Editing a nanobody against p2-like prophage tail protein X

The target, p2-like prophage tail protein X from Novispirillaceae, possibly a single domain of it: MRTYAVDQDGIRLDRVVLDAYGTLAGAYEAVIEANPGLAGRIQALMAGDVVNLPSLPNPVQGAALPQRLFD

The starting binder, a nanobody: QVQLQESGGGLVQAGGSLRLSCAASGYSIRFWDMGWYRQAPGKEREFVAAISDDGRTKYADSVKGRFTISRDNAKNTVYLQMNSLKPEDTAVYYCAAESIFLPGYLYWGQGTQVTVSS

Backbone model:
Amino acid sequence: MRTYAVDQDGIRLDRVVLDAYGTLAGAYEAVIEANPGLAGRIQALMAGDVVNLPSLPNPVQGAALPQRLFD
Amino acid sequence: QVQLQESGGGLVQAGGSLRLSCAASGYSIRFWDMGWYRQAPGKEREFVAAISDDGRTKYADSVKGRFTISRDNAKNTVYLQMNSLKPEDTAVYYCAAESIFLPGYLYWGQGTQVTVSS
């Protein structure tokens, strides 16, 4: 799990999730659960907030074998 | 929503150089491992090069010393500099992206043709 340190006021949590995961589906809820202290500020984070970004299991099953660019 | 667009392909004589670009949209590549694969007609898609979110690189043996992968996070773009090109480098080159937070799920571009004539 890596963290994202917010460096400006007004950053939206959903933008952070899109930048980190490429999608909101499943990822947004996981990030909210990993950051209970941010719930009141998800529309406008504050400088100094730390956002935990969990690694999620691959959501695709069955059709294609997983590939990794790095081990 | 994640989209990758390759460019810079074309026809080049053996010994020549090309630089491929992969422009990403819908996300920021800052958390992403990025890479290049290629596929020649009648062959399987094969790994060419990758660059991690923190800048580590790896290359297929067949391209080491000739190809250089780089990233420019401010431009949301990944590059493949291809030098000393050989006819066996002829292929469609695909950009690939993998979020470090969603391991095992690769997003793919549509590909750009590179043709190396002898």

The site includes a target helix carrying Asp19, Ala20 and Tyr21, strand residues Arg2, Tyr4 and Leu53, and loop stretches around Asn58 and from Gln67 to Phe70. Nothing here is measured: every structure and every verdict on binding comes from computation. Numbering runs sequentially along each chain, without an antibody scheme. Edited residues are always the binder's, and the parent is the best design so far.

1. What happens when Asp33 to Asn in CDR1 is paired with Phe101 to Ile in CDR3? Prediction: the effect is negative. In the parent, Asp33 rests against target Leu69 and Phe70, while Phe101 touches target Arg2, Ala20, Tyr21 and Leu53. The variant has no reliable pose. Losing that well-surrounded ring may be costly, but the edits cannot be separated.

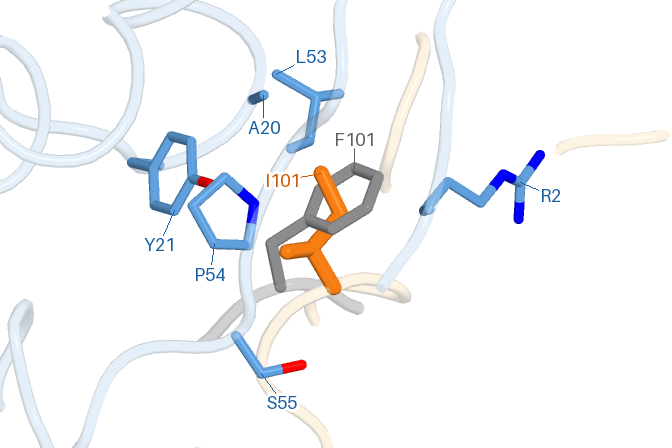
Phe101 to Ile near target Arg2, Ala20, Tyr21 and Leu53, with the old side chain gray, the new one orange and target residues blue. Here and below, any dashes link polar atoms that lie close in one sampled model; only those that persist from model to model count as bonds in the text.

2. How does Gly104 to Asn in CDR3 fare? Prediction: the effect is neutral. Asparagine keeps glycine's backbone hydrogen bond to target Asn58 and adds contact with target Arg68. There seems to be room for this side chain but little reward, and the parent stays.

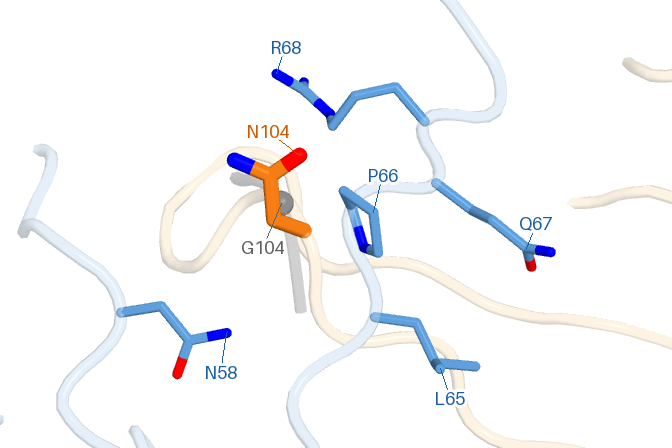
Gly104 to Asn beside target Asn58 and Arg68.

3. What follows from Trp32 to Phe in CDR1 together with Ser52 to Arg in CDR2? Prediction: a positive effect, and both edits carry forward. Tryptophan hydrogen-bonded to the backbone of target Asp19 and touched Tyr21 and Gly22; phenylalanine lies against Ala20 and Tyr21. Arginine, like serine, contacts target Phe70. Binder Tyr27, Ser28 and Phe31 gain contacts with target Asp19, while binder Arg30 leaves target Tyr4. The smaller ring may let CDR1 settle against the helix, though neither edit can take sole credit.

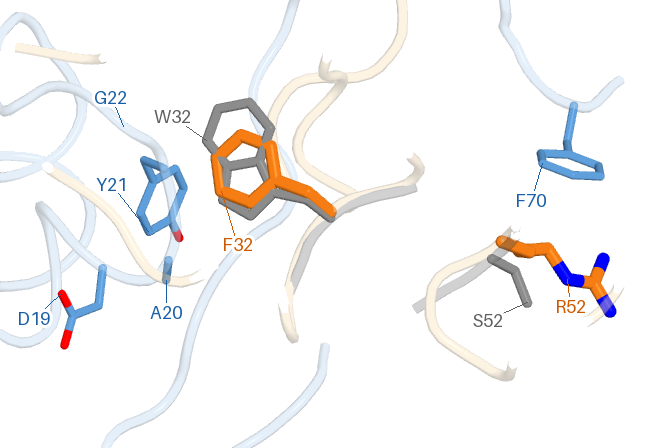
Trp32 to Phe and Ser52 to Arg, with target Asp19, Ala20, Tyr21 and Phe70.

4. What does Tyr27 to Gln in CDR1 do? Prediction: the effect is strongly negative. Tyrosine leans on target Asp19, whereas the glutamine variant cannot be placed with confidence. A flexible polar side chain may lack the hydrophobic body needed to support this loop.

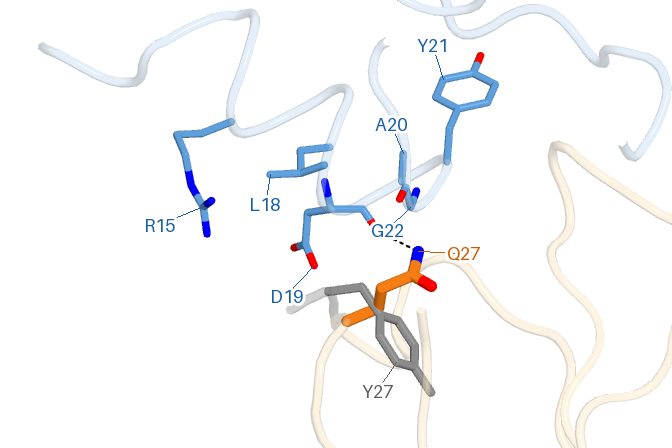
Tyr27 to Gln near target Arg15, Leu18 and Asp19.

5. And Phe32 to Ile, also in CDR1? Prediction: this has a large negative effect. The ring lay against target Ala20 and Tyr21, and with isoleucine no dependable pose emerges. Both side chains are hydrophobic, so the flat aromatic shape probably matters.

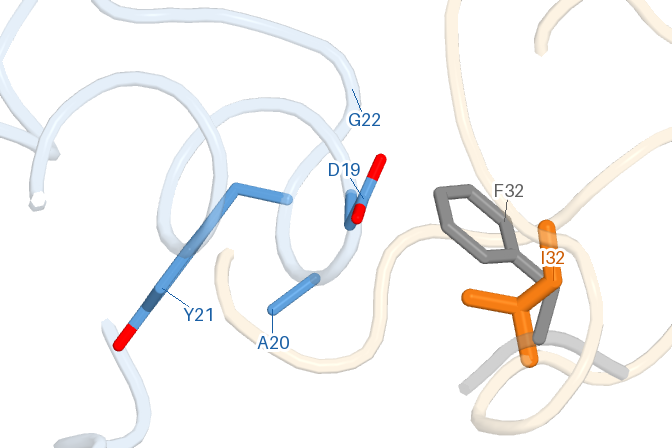
Phe32 to Ile, laid onto the parent's pose, near target Ala20 and Tyr21.

6. How do Phe31 to Tyr in CDR1 and Arg52 to Val in CDR2 fare together? Prediction: the combined effect is negative. Tyrosine keeps target Tyr4 and Ala20 but loses Asp19. Valine still touches target Phe70, yet binder Asp33 no longer does, and binder Lys58 loses its hydrogen bond to target Leu69. Binder Leu106 gains contact with that leucine. Either edit could be responsible.

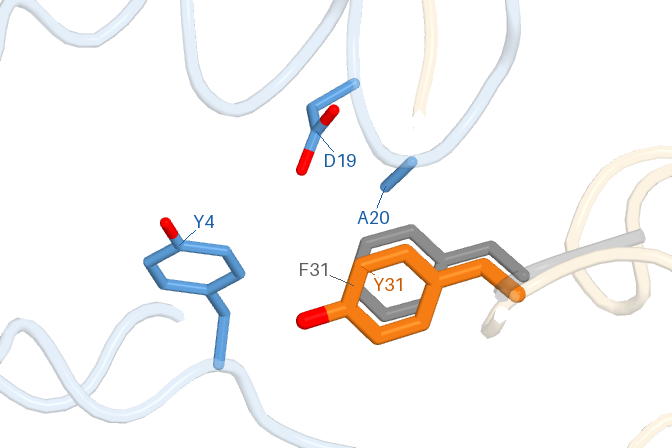
Phe31 to Tyr beside target Tyr4, Asp19 and Ala20.

7. What does Phe31 to Trp do? Prediction: its effect is positive, making this the new parent. Tryptophan retains target Tyr4 and Ala20 and trades Asp19 for Leu53. The larger ring probably covers more of the hydrophobic patch where helix and strands meet.

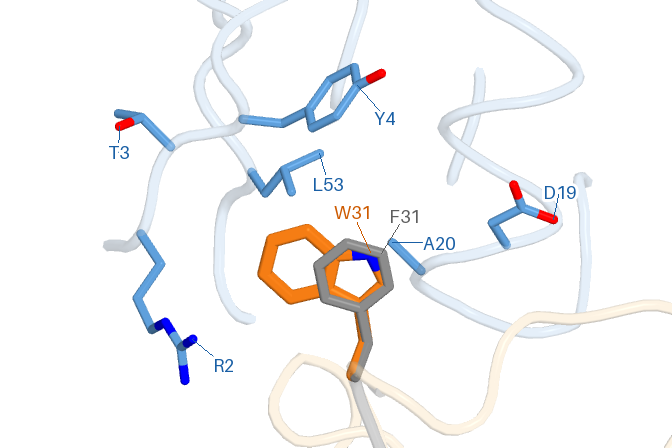
Phe31 to Trp among target Tyr4, Asp19, Ala20 and Leu53.

8. What comes of Leu106 to Phe in CDR3? Prediction: a negative effect. Leucine touches target Gln67; phenylalanine instead meets Pro66, Arg68 and Leu69, while binder Glu98 stops resting against target Leu69. The ring may crowd an existing arrangement, so touching more residues need not help.

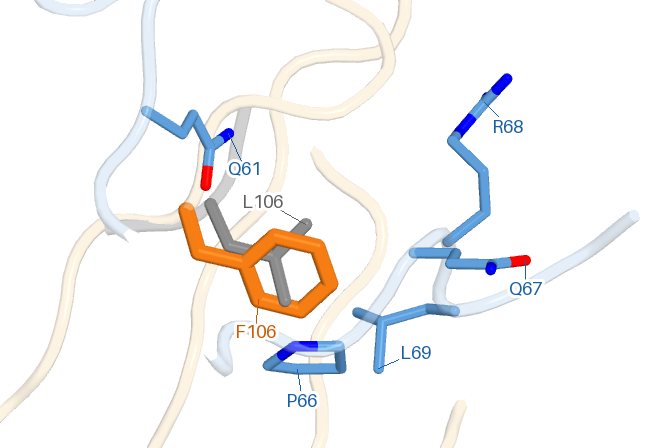
Leu106 to Phe near target Pro66, Gln67, Arg68 and Leu69.

9. How does Arg52 to Lys in CDR2 compare? Prediction: the effect comes out negative. Both side chains contact target Phe70, but binder Phe32 loses target Tyr21 and binder Tyr105 loses target Asn58. Since the charge is unchanged, arginine's flat guanidinium group may suit the ring better. The distant losses have no clear explanation.

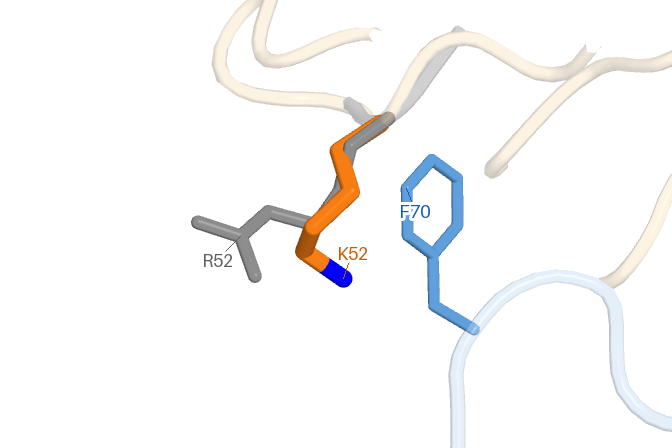
Arg52 to Lys beside target Phe70.

10. What results from Tyr27 to Trp? Prediction: negative is the expected effect. Where tyrosine leaned on target Asp19, tryptophan only grazes Arg15 and Asp19. Binder Ser28 also loses its contact and backbone hydrogen bond with target Asp19, suggesting that the extra bulk pushes the loop off the helix.

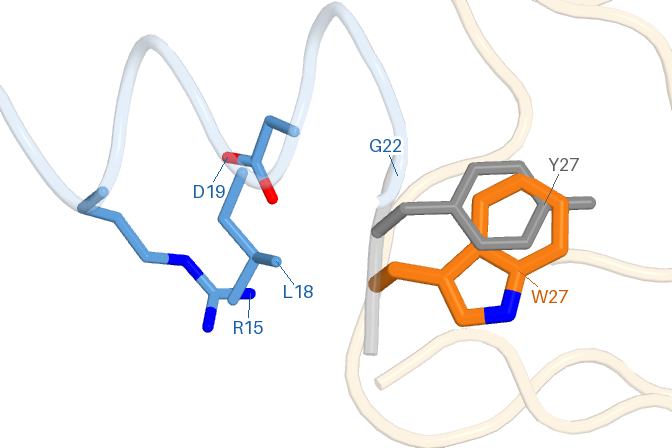
Tyr27 to Trp near target Arg15 and Asp19.

11. What about Ile100 to Val in CDR3? Prediction: the effect is negligible, so isoleucine stays. Either branched side chain rests against target Arg2, and the extra carbon apparently contributes little.

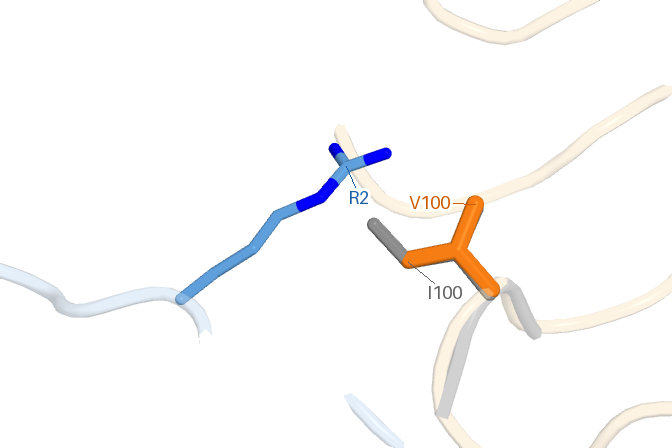
Ile100 to Val beside target Arg2.

12. What happens with Trp31 to Met in CDR1 plus Gly104 to Trp in CDR3? Prediction: together they have a strongly negative effect. In the parent, Trp31 covers target Tyr4, Ala20 and Leu53, and the Gly104 backbone bonds to target Asn58. The variant's placement is uncertain. Removing one ring may leave a gap, and adding the other may crowd CDR3; their shares are unknown.

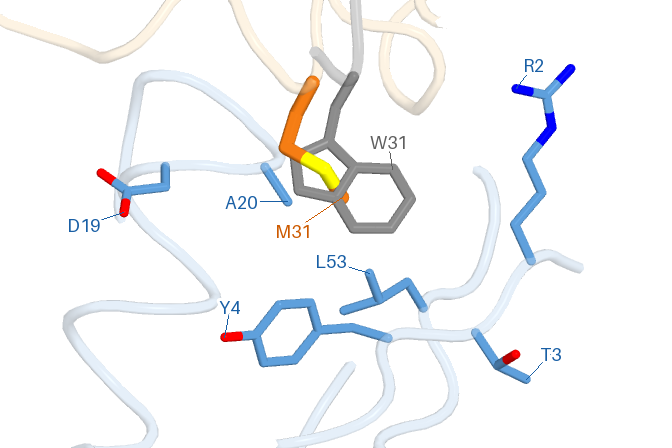
Trp31 to Met near target Tyr4, Ala20 and Leu53.

13. How does Trp31 to Phe fare with Tyr105 to His in CDR3? Prediction: the effect is large and negative. Phenylalanine exchanges target Leu53 for Asp19, reversing trial 7, which probably accounts for some of the decline. Histidine contacts target Asn58 as tyrosine did, so the contacts do not explain the full size of the drop.

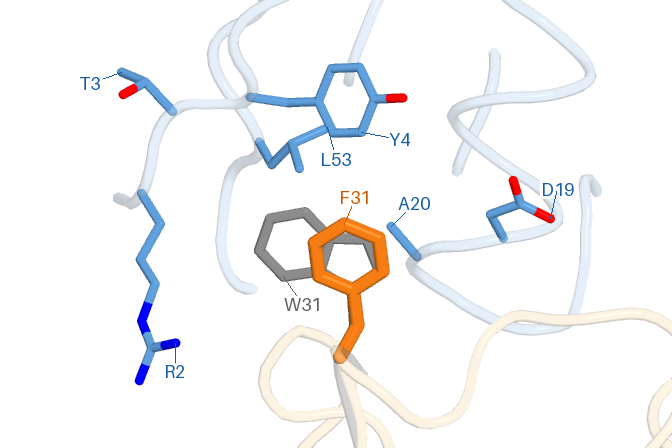
Trp31 to Phe near target Tyr4, Asp19, Ala20 and Leu53.

14. What follows from Ser28 to Gly in CDR1 with Gly104 to Asn? Prediction: the pair's effect is negative. Serine's backbone hydrogen bond to target Asp19 disappears, leaving glycine a faint contact, and binder Tyr27 shifts from target Asp19 to Leu18. Asn104 still hydrogen-bonds to target Asn58 and also touches Arg68. Because it was neutral in an earlier parent, a CDR1 loosened by glycine is the likelier cause.

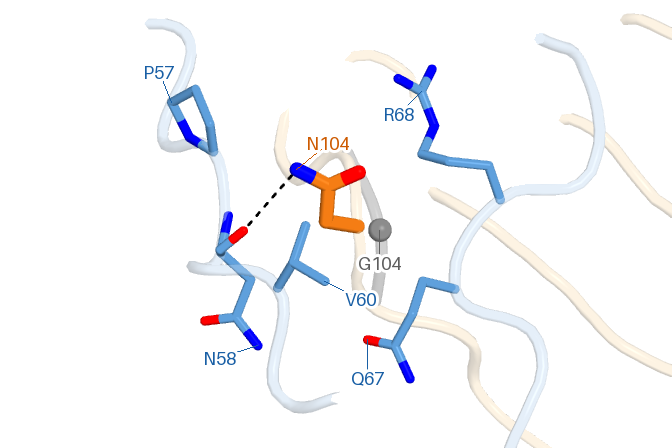
Gly104 to Asn beside target Asn58 and Arg68.

15. What does Tyr27 to Ile do? Prediction: the effect is positive, and isoleucine joins the parent. Tyrosine's contact with target Asp19 gives way to light brushes with Arg15, Leu18, Asp19 and Gly22, which hardly explain the gain. Given the glutamine and tryptophan results, a compact hydrophobic residue may best support the loop's shape.

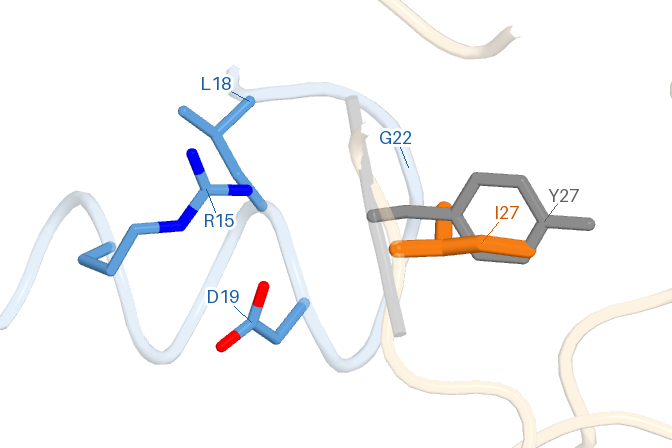
Tyr27 to Ile near target Arg15, Leu18, Asp19 and Gly22.

16. What comes of Tyr105 to Gly in CDR3? Prediction: an essentially neutral effect, leaving the parent unchanged. Tyrosine rests on target Asn58, which glycine scarcely reaches. The ring therefore seems dispensable, although that does not show that every replacement is harmless.

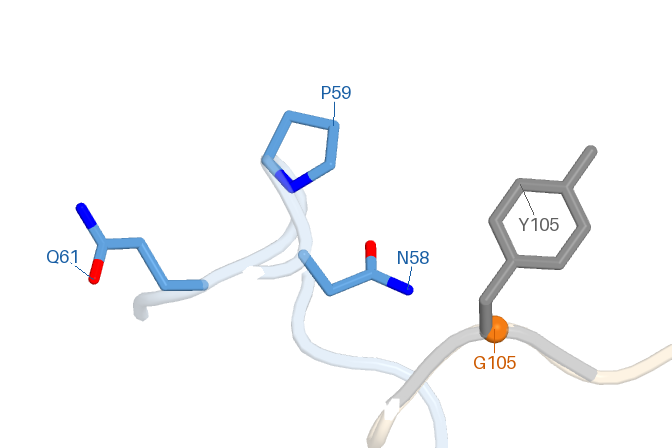
Tyr105 to Gly near target Asn58.

17. How does Phe32 to Leu fare? Prediction: the effect is strongly negative. Phenylalanine's contacts with target Ala20 and Tyr21 vanish, and leucine finds no lasting partner. Binder Ile27 and Arg30 gain contacts, but hydrogen bonds from binder Gly26 to target Arg15 and binder Ser99 to target Ala20 are lost. As in trial 5, an aliphatic side chain seems unable to replace the ring.

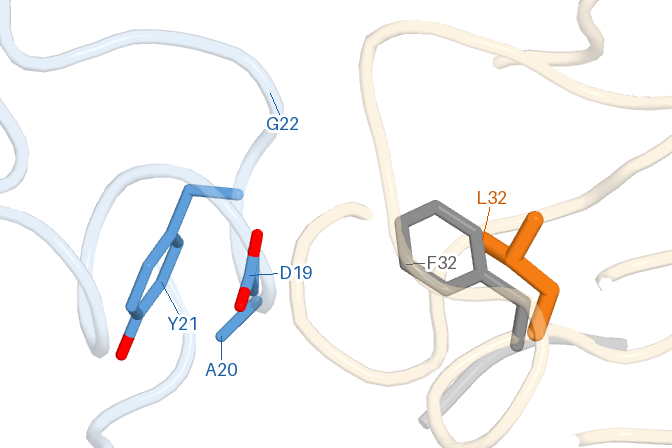
Phe32 to Leu beside target Ala20 and Tyr21.

18. What does Trp31 to Glu do? Prediction: a large negative effect results. Tryptophan in this parent touches target Arg2, Tyr4, Ala20 and Leu53; the glutamate variant yields no trustworthy pose. Despite the nearby arginine, a carboxylate probably suits this largely hydrophobic patch poorly.

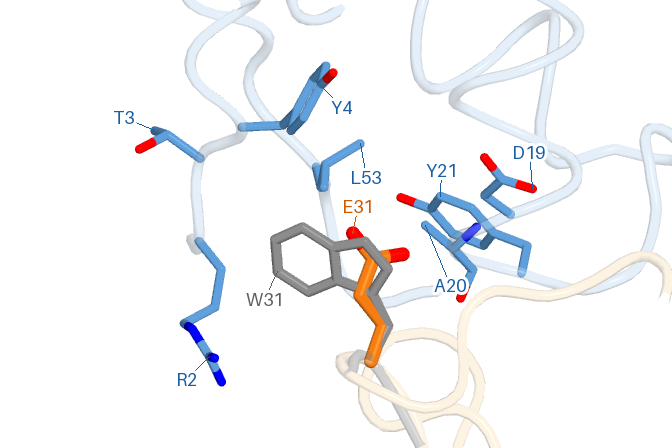
Trp31 to Glu, laid onto the parent's pose, near target Arg2, Tyr4, Ala20 and Leu53.

The best design overall comes from trial 15 and carries Tyr27 to Ile, Phe31 to Trp, Trp32 to Phe and Ser52 to Arg. It is predicted to be far better than the start, with a confidently modelled interface.

Its sequence is: QVQLQESGGGLVQAGGSLRLSCAASGISIRWFDMGWYRQAPGKEREFVAAIRDDGRTKYADSVKGRFTISRDNAKNTVYLQMNSLKPEDTAVYYCAAESIFLPGYLYWGQGTQVTVSS

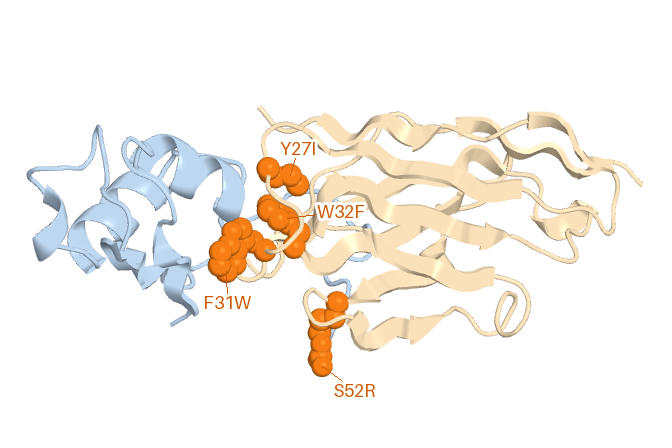
The whole final complex, with the target pale blue, the binder pale orange and side chains that differ from the start shown as orange spheres.

For this target, the predictions favor aromatic CDR1 side chains: tryptophan at binder position 31 over target Tyr4, Ala20 and Leu53, and phenylalanine at 32 against target Ala20 and Tyr21. They also favor compact, hydrophobic isoleucine at 27, arginine at 52 beside target Phe70, and probably serine at 28, whose backbone bonds to target Asp19. Binder Phe101 contacts the same patch as Trp31, and binder Asp53 and Glu98 form salt bridges with target Arg2 and Arg68, though none is tested alone. Binder positions 100, 104 and 105 tolerate valine, asparagine and glycine respectively, without gain. The predictions argue against glutamate at 31, aliphatic residues at 32, glutamine or tryptophan at 27, lysine at 52 and phenylalanine at 106.